The binder covers a patch of restriction endonuclease subunit R, from Cyanobacteriota, where two helical segments lie between an acidic loop and a proline-rich loop. All structures and binding outcomes here are computed predictions, and none comes from an experiment.

Target sequence: MTILNARNLSLEEVHRLFGFQKQYNDSFSNYLSLEPLTEAEQQELKQIQHDFDRYLTAGKVSEGQVKFLAVAPLLRLAGFYRYPIEIALEENIADIEVEDEDIKIKGRFDILAISKAKHTKPQIYFWVLLIESKNSQIDISTGLPQLLTYAYKNLDNQKSVWGLATNGRSYQFVYIEQGNPPIYYLLPELNLMEREGSSQLLQVLKAICQL

The starting design is a minibinder of 76 residues: MSRRLDDEERAELLDILKRKLFPFYYRRFGPDYDMDEFERLSAEFVREVRGIYDEDELRRRFREYRRRLKERWARQ

Predicted complex (target, then binder):
Amino acid sequence: MTILNARNLSLEEVHRLFGFQKQYNDSFSNYLSLEPLTEAEQQELKQIQHDFDRYLTAGKVSEGQVKFLAVAPLLRLAGFYRYPIEIALEENIADIEVEDEDIKIKGRFDILAISKAKHTKPQIYFWVLLIESKNSQIDISTGLPQLLTYAYKNLDNQKSVWGLATNGRSYQFVYIEQGNPPIYYLLPELNLMEREGSSQLLQVLKAICQL
Amino acid sequence: MSRRLDDEERAELLDILKRKLFPFYYRRFGPDYDMDEFERLSAEFVREVRGIYDEDELRRRFREYRRRLKERWARQ
């Protein structure tokens, strides 16, 4: 029996274990209906940018600070704090068995948003968004293996799952789709510290919140 | 204890098992996998378990099927 932790898996290992195929999609509009931001939302977003930039200017921003100072305020502004969304933090996933390899995979997700108004199966709520954060100096691609591993378990329950990897500045959305092969689509990377990128980041989060 | 599935539950389990069969197949053949062959293997398994509604037996038969596939591929 080999016991692995999702945090230590490479993307190549995840592809091998689960059969995921990588794709790219250059437009959020293929998946989401994006609405213009209100003036109030734009002003709140500017405040989030300003506050987070102060920490970036001072140096490395820890993973906890990224979650607290960037991810949480963005989620609040996008509507994730309100019913029917419920946020779960730092919970262990059920073990994933790869029996033919004699492998068990353990892990703990950072942030999961579910909808309490929508069930995928009896007693199982719809997964709206899965988030993995890293400190400000880590390449956000390092979050993809974890996102795919956690999503793989839930793809038995729903056809697709949205994921987000971030280091507070850069935001990589991924649309993860059930199938043979299962496919994940990397969307354009967005940057909180850029005017257009930050506006689109909030628009995307708001649209995902409504799923 | 083992449970007898209804038709819908059985169909859902078979879909789950097929999705587990794909990465098992993929690990053997890599990125140049033959999708038509995978579909034939999936259909073969479904035929072998026709009439079986017991969840534990379906899962046991799936494990046996994978074992037989490994043996079949080792002889090639």

The binder's first helix supplies most of the interface. Its I16 and R19 meet target D156, F22 lies against target N180, P181 and P182, and P23 and Y26 cover target F18 and G19. Binder F24 and R27 reach the target's acidic loop, E99 to E101, as does R66 from the third helix. From the second helix, M35 and F38 rest on target N180.

## R19K

What happens when R19K puts lysine in place of an arginine on the first helix? The variant is a poorer predicted binder. Lysine keeps both the salt bridge to target D156 and the packing against target Q178, so the contacts do not explain the loss. The starting design remains the current lead.

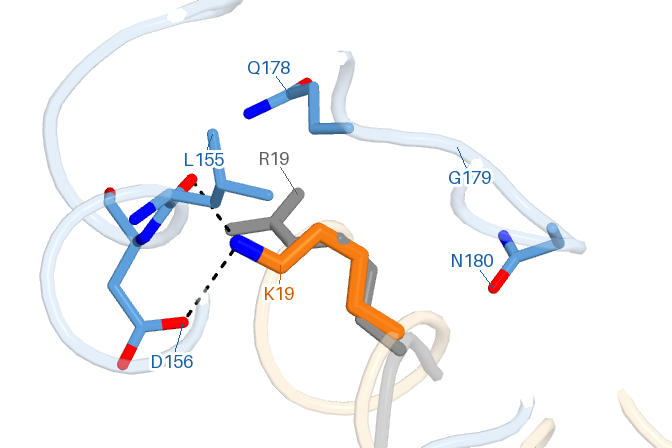
R19K is shown near target D156, Q178 and N180, with the old side chain gray, the new one orange and target residues blue. In every panel, a dashed line is a polar contact in that particular model; the discussion ignores those that don't recur across predictions.

## K18R, R27L, R63K and K70Y

How do K18R and R27L in the first helix fare alongside R63K and K70Y in the third? They are predicted to weaken binding greatly, and are dropped. No reliable bound arrangement emerges. Of the replaced residues, only R27 does more than graze the target: it forms salt bridges with target D100 and E101 and a hydrogen bond to the backbone of target L17. Leucine can do neither, which makes it the likeliest cause, though it is not tested alone.

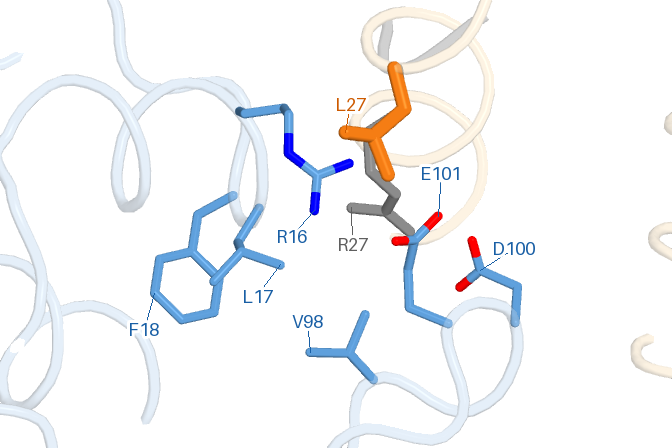
R27L is overlaid on the earlier design's pose, beside target L17, D100 and E101.

## K20R

What does K20R, an exchange of positive residues on the first helix, do? It is predicted to boost binding greatly. The lysine has no lasting partner, whereas arginine lies against target Y152 and forms a salt bridge with target D156. Its longer reach and flat guanidinium group probably suit an aromatic ring beside a carboxylate. This variant becomes the current lead.

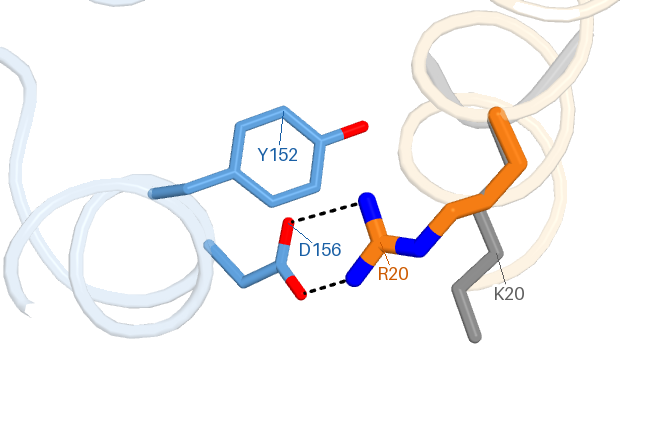
K20R is shown with target Y152 and D156.

## R27E

What follows when R27E reverses a charge on the first helix? The variant is predicted to bind far more weakly, and R27 stays. The binder can no longer be placed with confidence. Glutamate would face target D100 and E101, the arginine's salt-bridge partners, so attraction probably turns into repulsion.

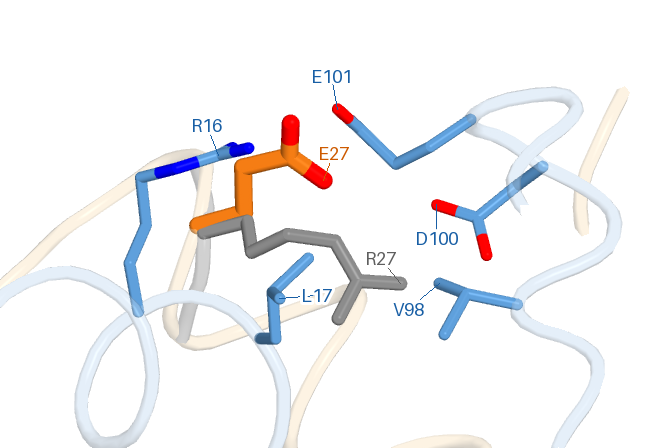
R27E is overlaid on the earlier design's pose, near target R16, D100 and E101.

## I16K, R20K, P23R and Y33I

What comes of I16K, R20K and P23R in the first helix, with Y33I in a loop? The result is a much poorer predicted binder, with no dependable placement, and it is discarded. R20K removes the arginine that engages target Y152 and D156, a likely cost. P23R also puts a long, charged side chain where proline meets target F18, but the mutations' separate effects are unknown.

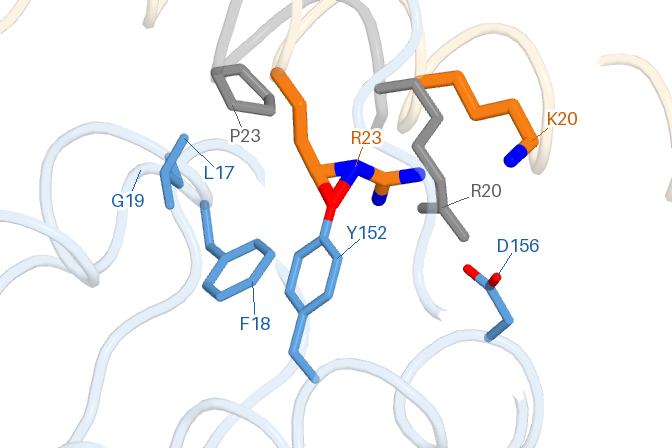
P23R and R20K appear with target F18, Y152 and D156.

## F24I

How does the first helix take F24I, which trades a ring for a branched side chain? The mutation is predicted to diminish binding, so F24 is retained. Both residues lie against target D100. Elsewhere, binder R66 goes from a salt bridge with D100 to simple packing, while binder K70 gains a salt bridge to it and a hydrogen bond to its backbone. These mixed shifts offer no clear explanation.

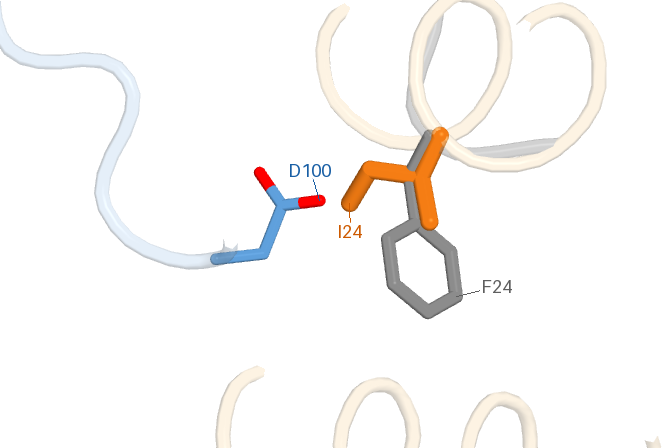
F24I is shown beside target D100.

## E12R, K18R, F22V and R27M

What if the first helix carries E12R, K18R, F22V and R27M together? The set is predicted to weaken binding sharply and is left behind. With no trustworthy complex to inspect, the old contacts are the only guide. Methionine cannot replace R27's salt bridges, and valine is probably too small to span target G19 and N180 to P182 as F22 does. Either loss could contribute.

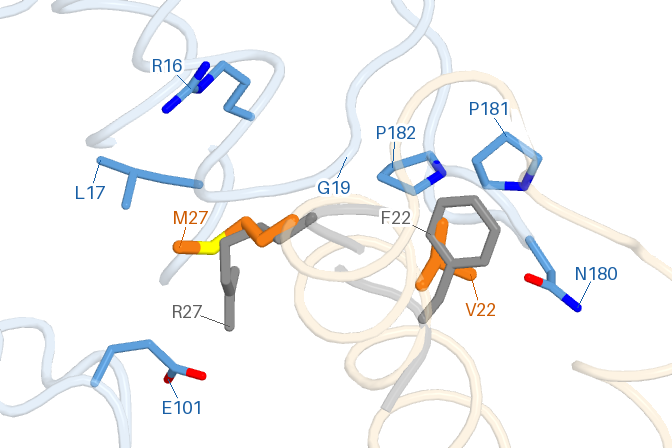
R27M and F22V appear with target L17, G19, E101 and N180 to P182.

## M35Q

What is the effect of M35Q, which makes a second-helix position polar? It is predicted to strengthen binding, and joins K20R in the current lead. Methionine only rests against target N180, while glutamine donates a hydrogen bond to that residue's backbone. An exposed loop backbone plausibly favors a partner that can satisfy its polar groups.

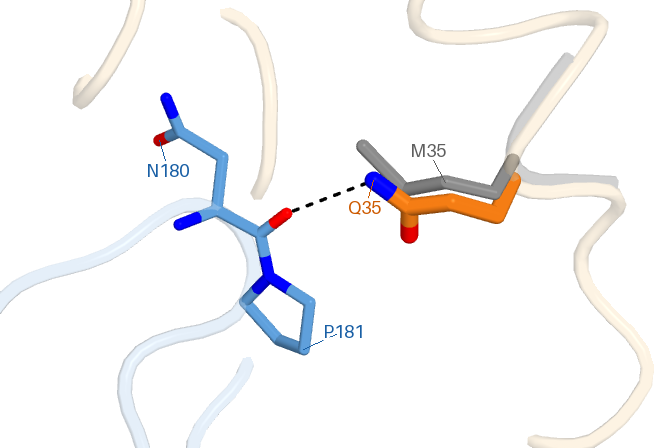
M35Q is shown with target N180 and P181.

## P23A, R28Q, F29K and S42A

Where do P23A, R28Q and F29K in the first helix, plus S42A in the second, leave the design? It is predicted to bind more tightly, and all four mutations enter the current lead. A23 keeps the contact with target F18, Q28 brushes target D100, and positions 29 and 42 still have no persistent partner.

Binder R27 now packs against target L17 and V98 instead of R16 and E101, keeping its salt bridges while escaping R16's positive charge. That relief may help, as may replacing a proline within a helix, but no single mutation can be credited.

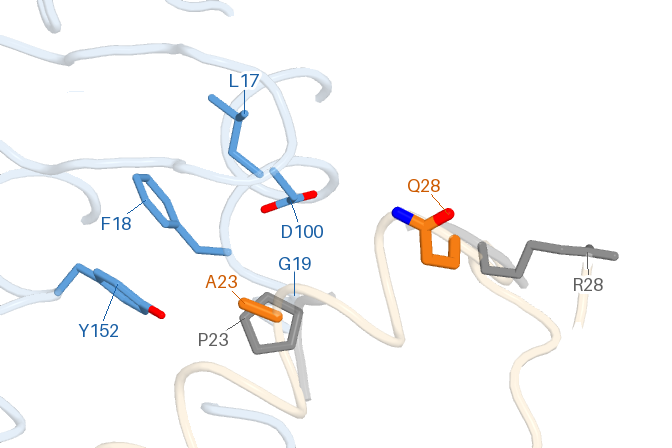
P23A and R28Q appear with target F18, D100 and Y152.

## E12D, R20V, A23W and Y26L

How does the design respond to E12D, R20V, A23W and Y26L along the first helix? It becomes a far poorer predicted binder, and the current lead stands. No convincing bound position is found. Valine cannot reproduce R20's salt bridge to target D156, tryptophan may crowd target F18, and leucine removes the ring lying on target R16 and G19. Any of these might matter.

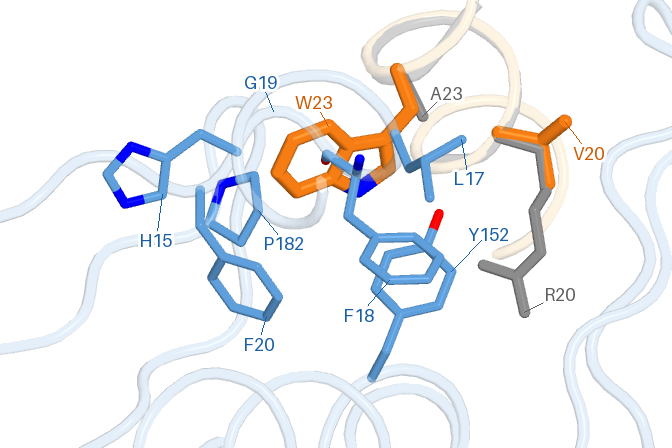
A23W and R20V are overlaid on the earlier design's pose, near target F18, G19 and Y152.

## Y26F

What does removing a first-helix hydroxyl through Y26F do? Predicted binding is about the same. Phenylalanine covers target R16 and G19 just as tyrosine does, suggesting that the ring provides the contact. The current lead keeps Y26.

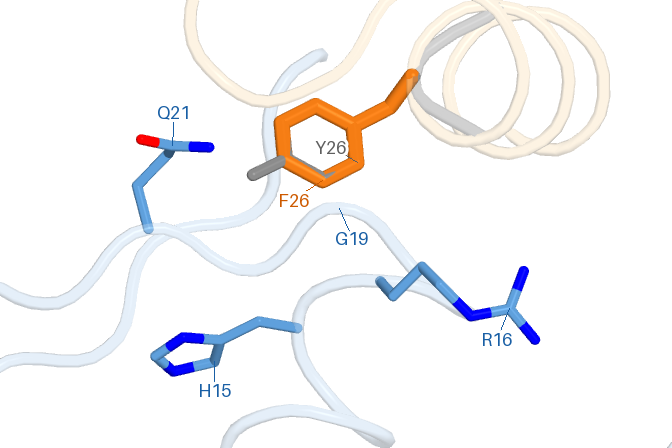
Y26F is shown with target H15, R16, G19 and Q21.

## R66M

What happens when R66M takes a charge off the third helix? Predicted binding hardly changes, and the mutation is not adopted. The salt bridges to target E99 and D100 disappear, leaving methionine just grazing E99, while binder R63 settles against that same residue. The bridges may be worth little, or the new packing may compensate.

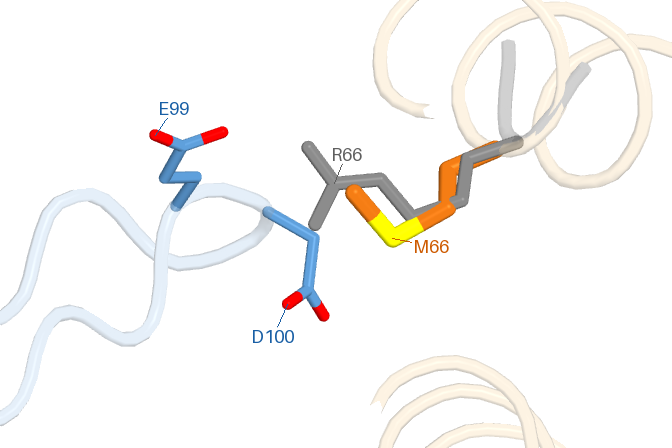
R66M appears beside target E99 and D100.

## I16K

How does I16K, which adds a charge to the first helix, fare? It leaves predicted binding essentially level, so I16 stays. Lysine rests against target D156 as isoleucine does, without forming a salt bridge. Binder R19 and R20 already pair with that aspartate, perhaps leaving little for another positive charge to gain.

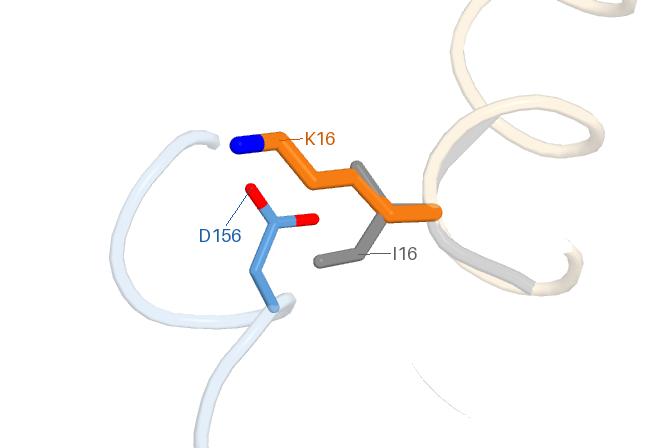
I16K is shown beside target D156.

## R19S, Y26D, Q28W and R63H

What results from R19S, Y26D and Q28W in the first helix, with R63H in the third? The combination is predicted to diminish binding severely and is set aside. How it would sit on the target is uncertain. Serine gives up R19's salt bridge to target D156, and aspartate removes the ring covering target R16 and G19. These seem likelier causes than the mutations at the lightly engaged positions 28 and 63.

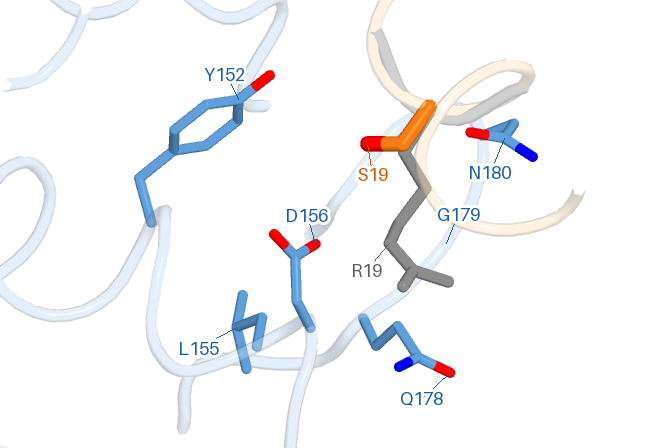
R19S is overlaid on the earlier design's pose, near target D156 and Q178.

## F22L

What does F22L, a swap of hydrophobic residues on the first helix, bring? The variant is predicted to bind much more weakly, so F22 remains. Leucine still meets target N180 and P181 but loses target G19 and P182, and a new hydrogen bond from binder R20 to target Y152 does not make up for it. The broad ring appears necessary to span both target loops.

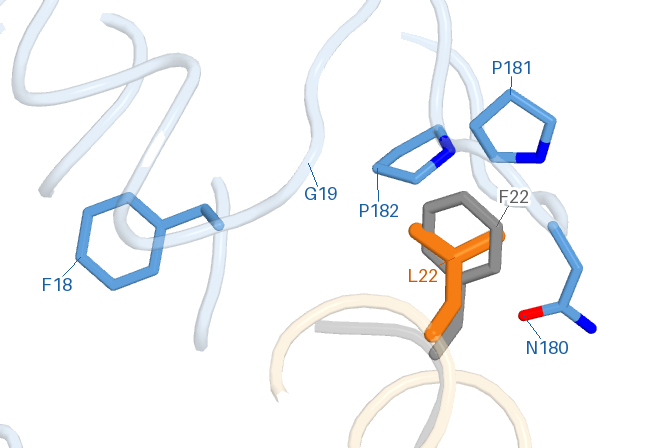
F22L is shown with target G19, N180, P181 and P182.

## A23R, Y26F, D32N and R68E

How do A23R and Y26F in the first helix combine with D32N in a loop and R68E in the third helix? They are predicted to weaken binding greatly and are not kept. R23 holds on to target F18 and adds packing and a hydrogen bond with target Y152. However, binder R20 loses both Y152 and D156 on the target, and binder R66 loses its bridge to target D100. Since Y26F alone is neutral and positions 32 and 68 make no stable contact, a reasonable inference is that R23 displaces R20.

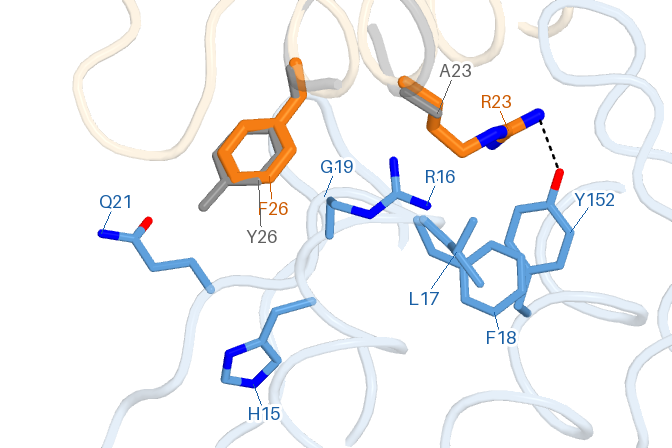
Y26F and A23R appear with target R16, F18, G19 and Y152.

## What the predictions favor

The best design carries K20R, P23A, R28Q, F29K, M35Q and S42A, and is a far better predicted binder than the start, with a confidently modelled interface.

Its sequence is: MSRRLDDEERAELLDILKRRLFAFYYRQKGPDYDQDEFERLAAEFVREVRGIYDEDELRRRFREYRRRLKERWARQ

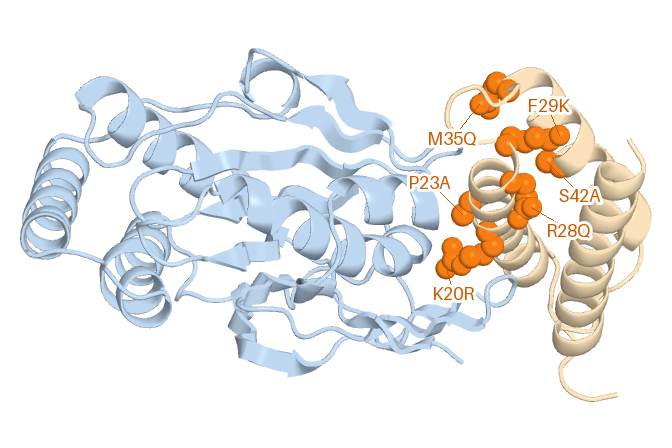
The whole complex shows the target in pale blue and the binder in pale orange, with side chains that differ from the start as orange spheres.

The predictions favor an interface carried by the binder's first helix. Arginine is preferred to lysine at positions 19 and 20, where both pair with target D156 and R20 also lies on target Y152. Position 22 favors a phenylalanine ring between target G19 and the proline-rich loop, and position 27 an arginine that reaches target D100, E101 and the backbone of L17. On the second helix, position 35 benefits from a hydrogen-bonding glutamine facing target N180.

Around these anchors, the predictions support a small residue at binder position 23, though it is only changed in combinations, along with phenylalanine over isoleucine at 24 and either tyrosine or phenylalanine at 26. Positions 16 and 66 tolerate the mutations tried. The changes to avoid are a negative charge at 27, a smaller aliphatic residue at 22, loss of arginine at 19 or 20, and probably a neutral residue at 27 or bulk at 23.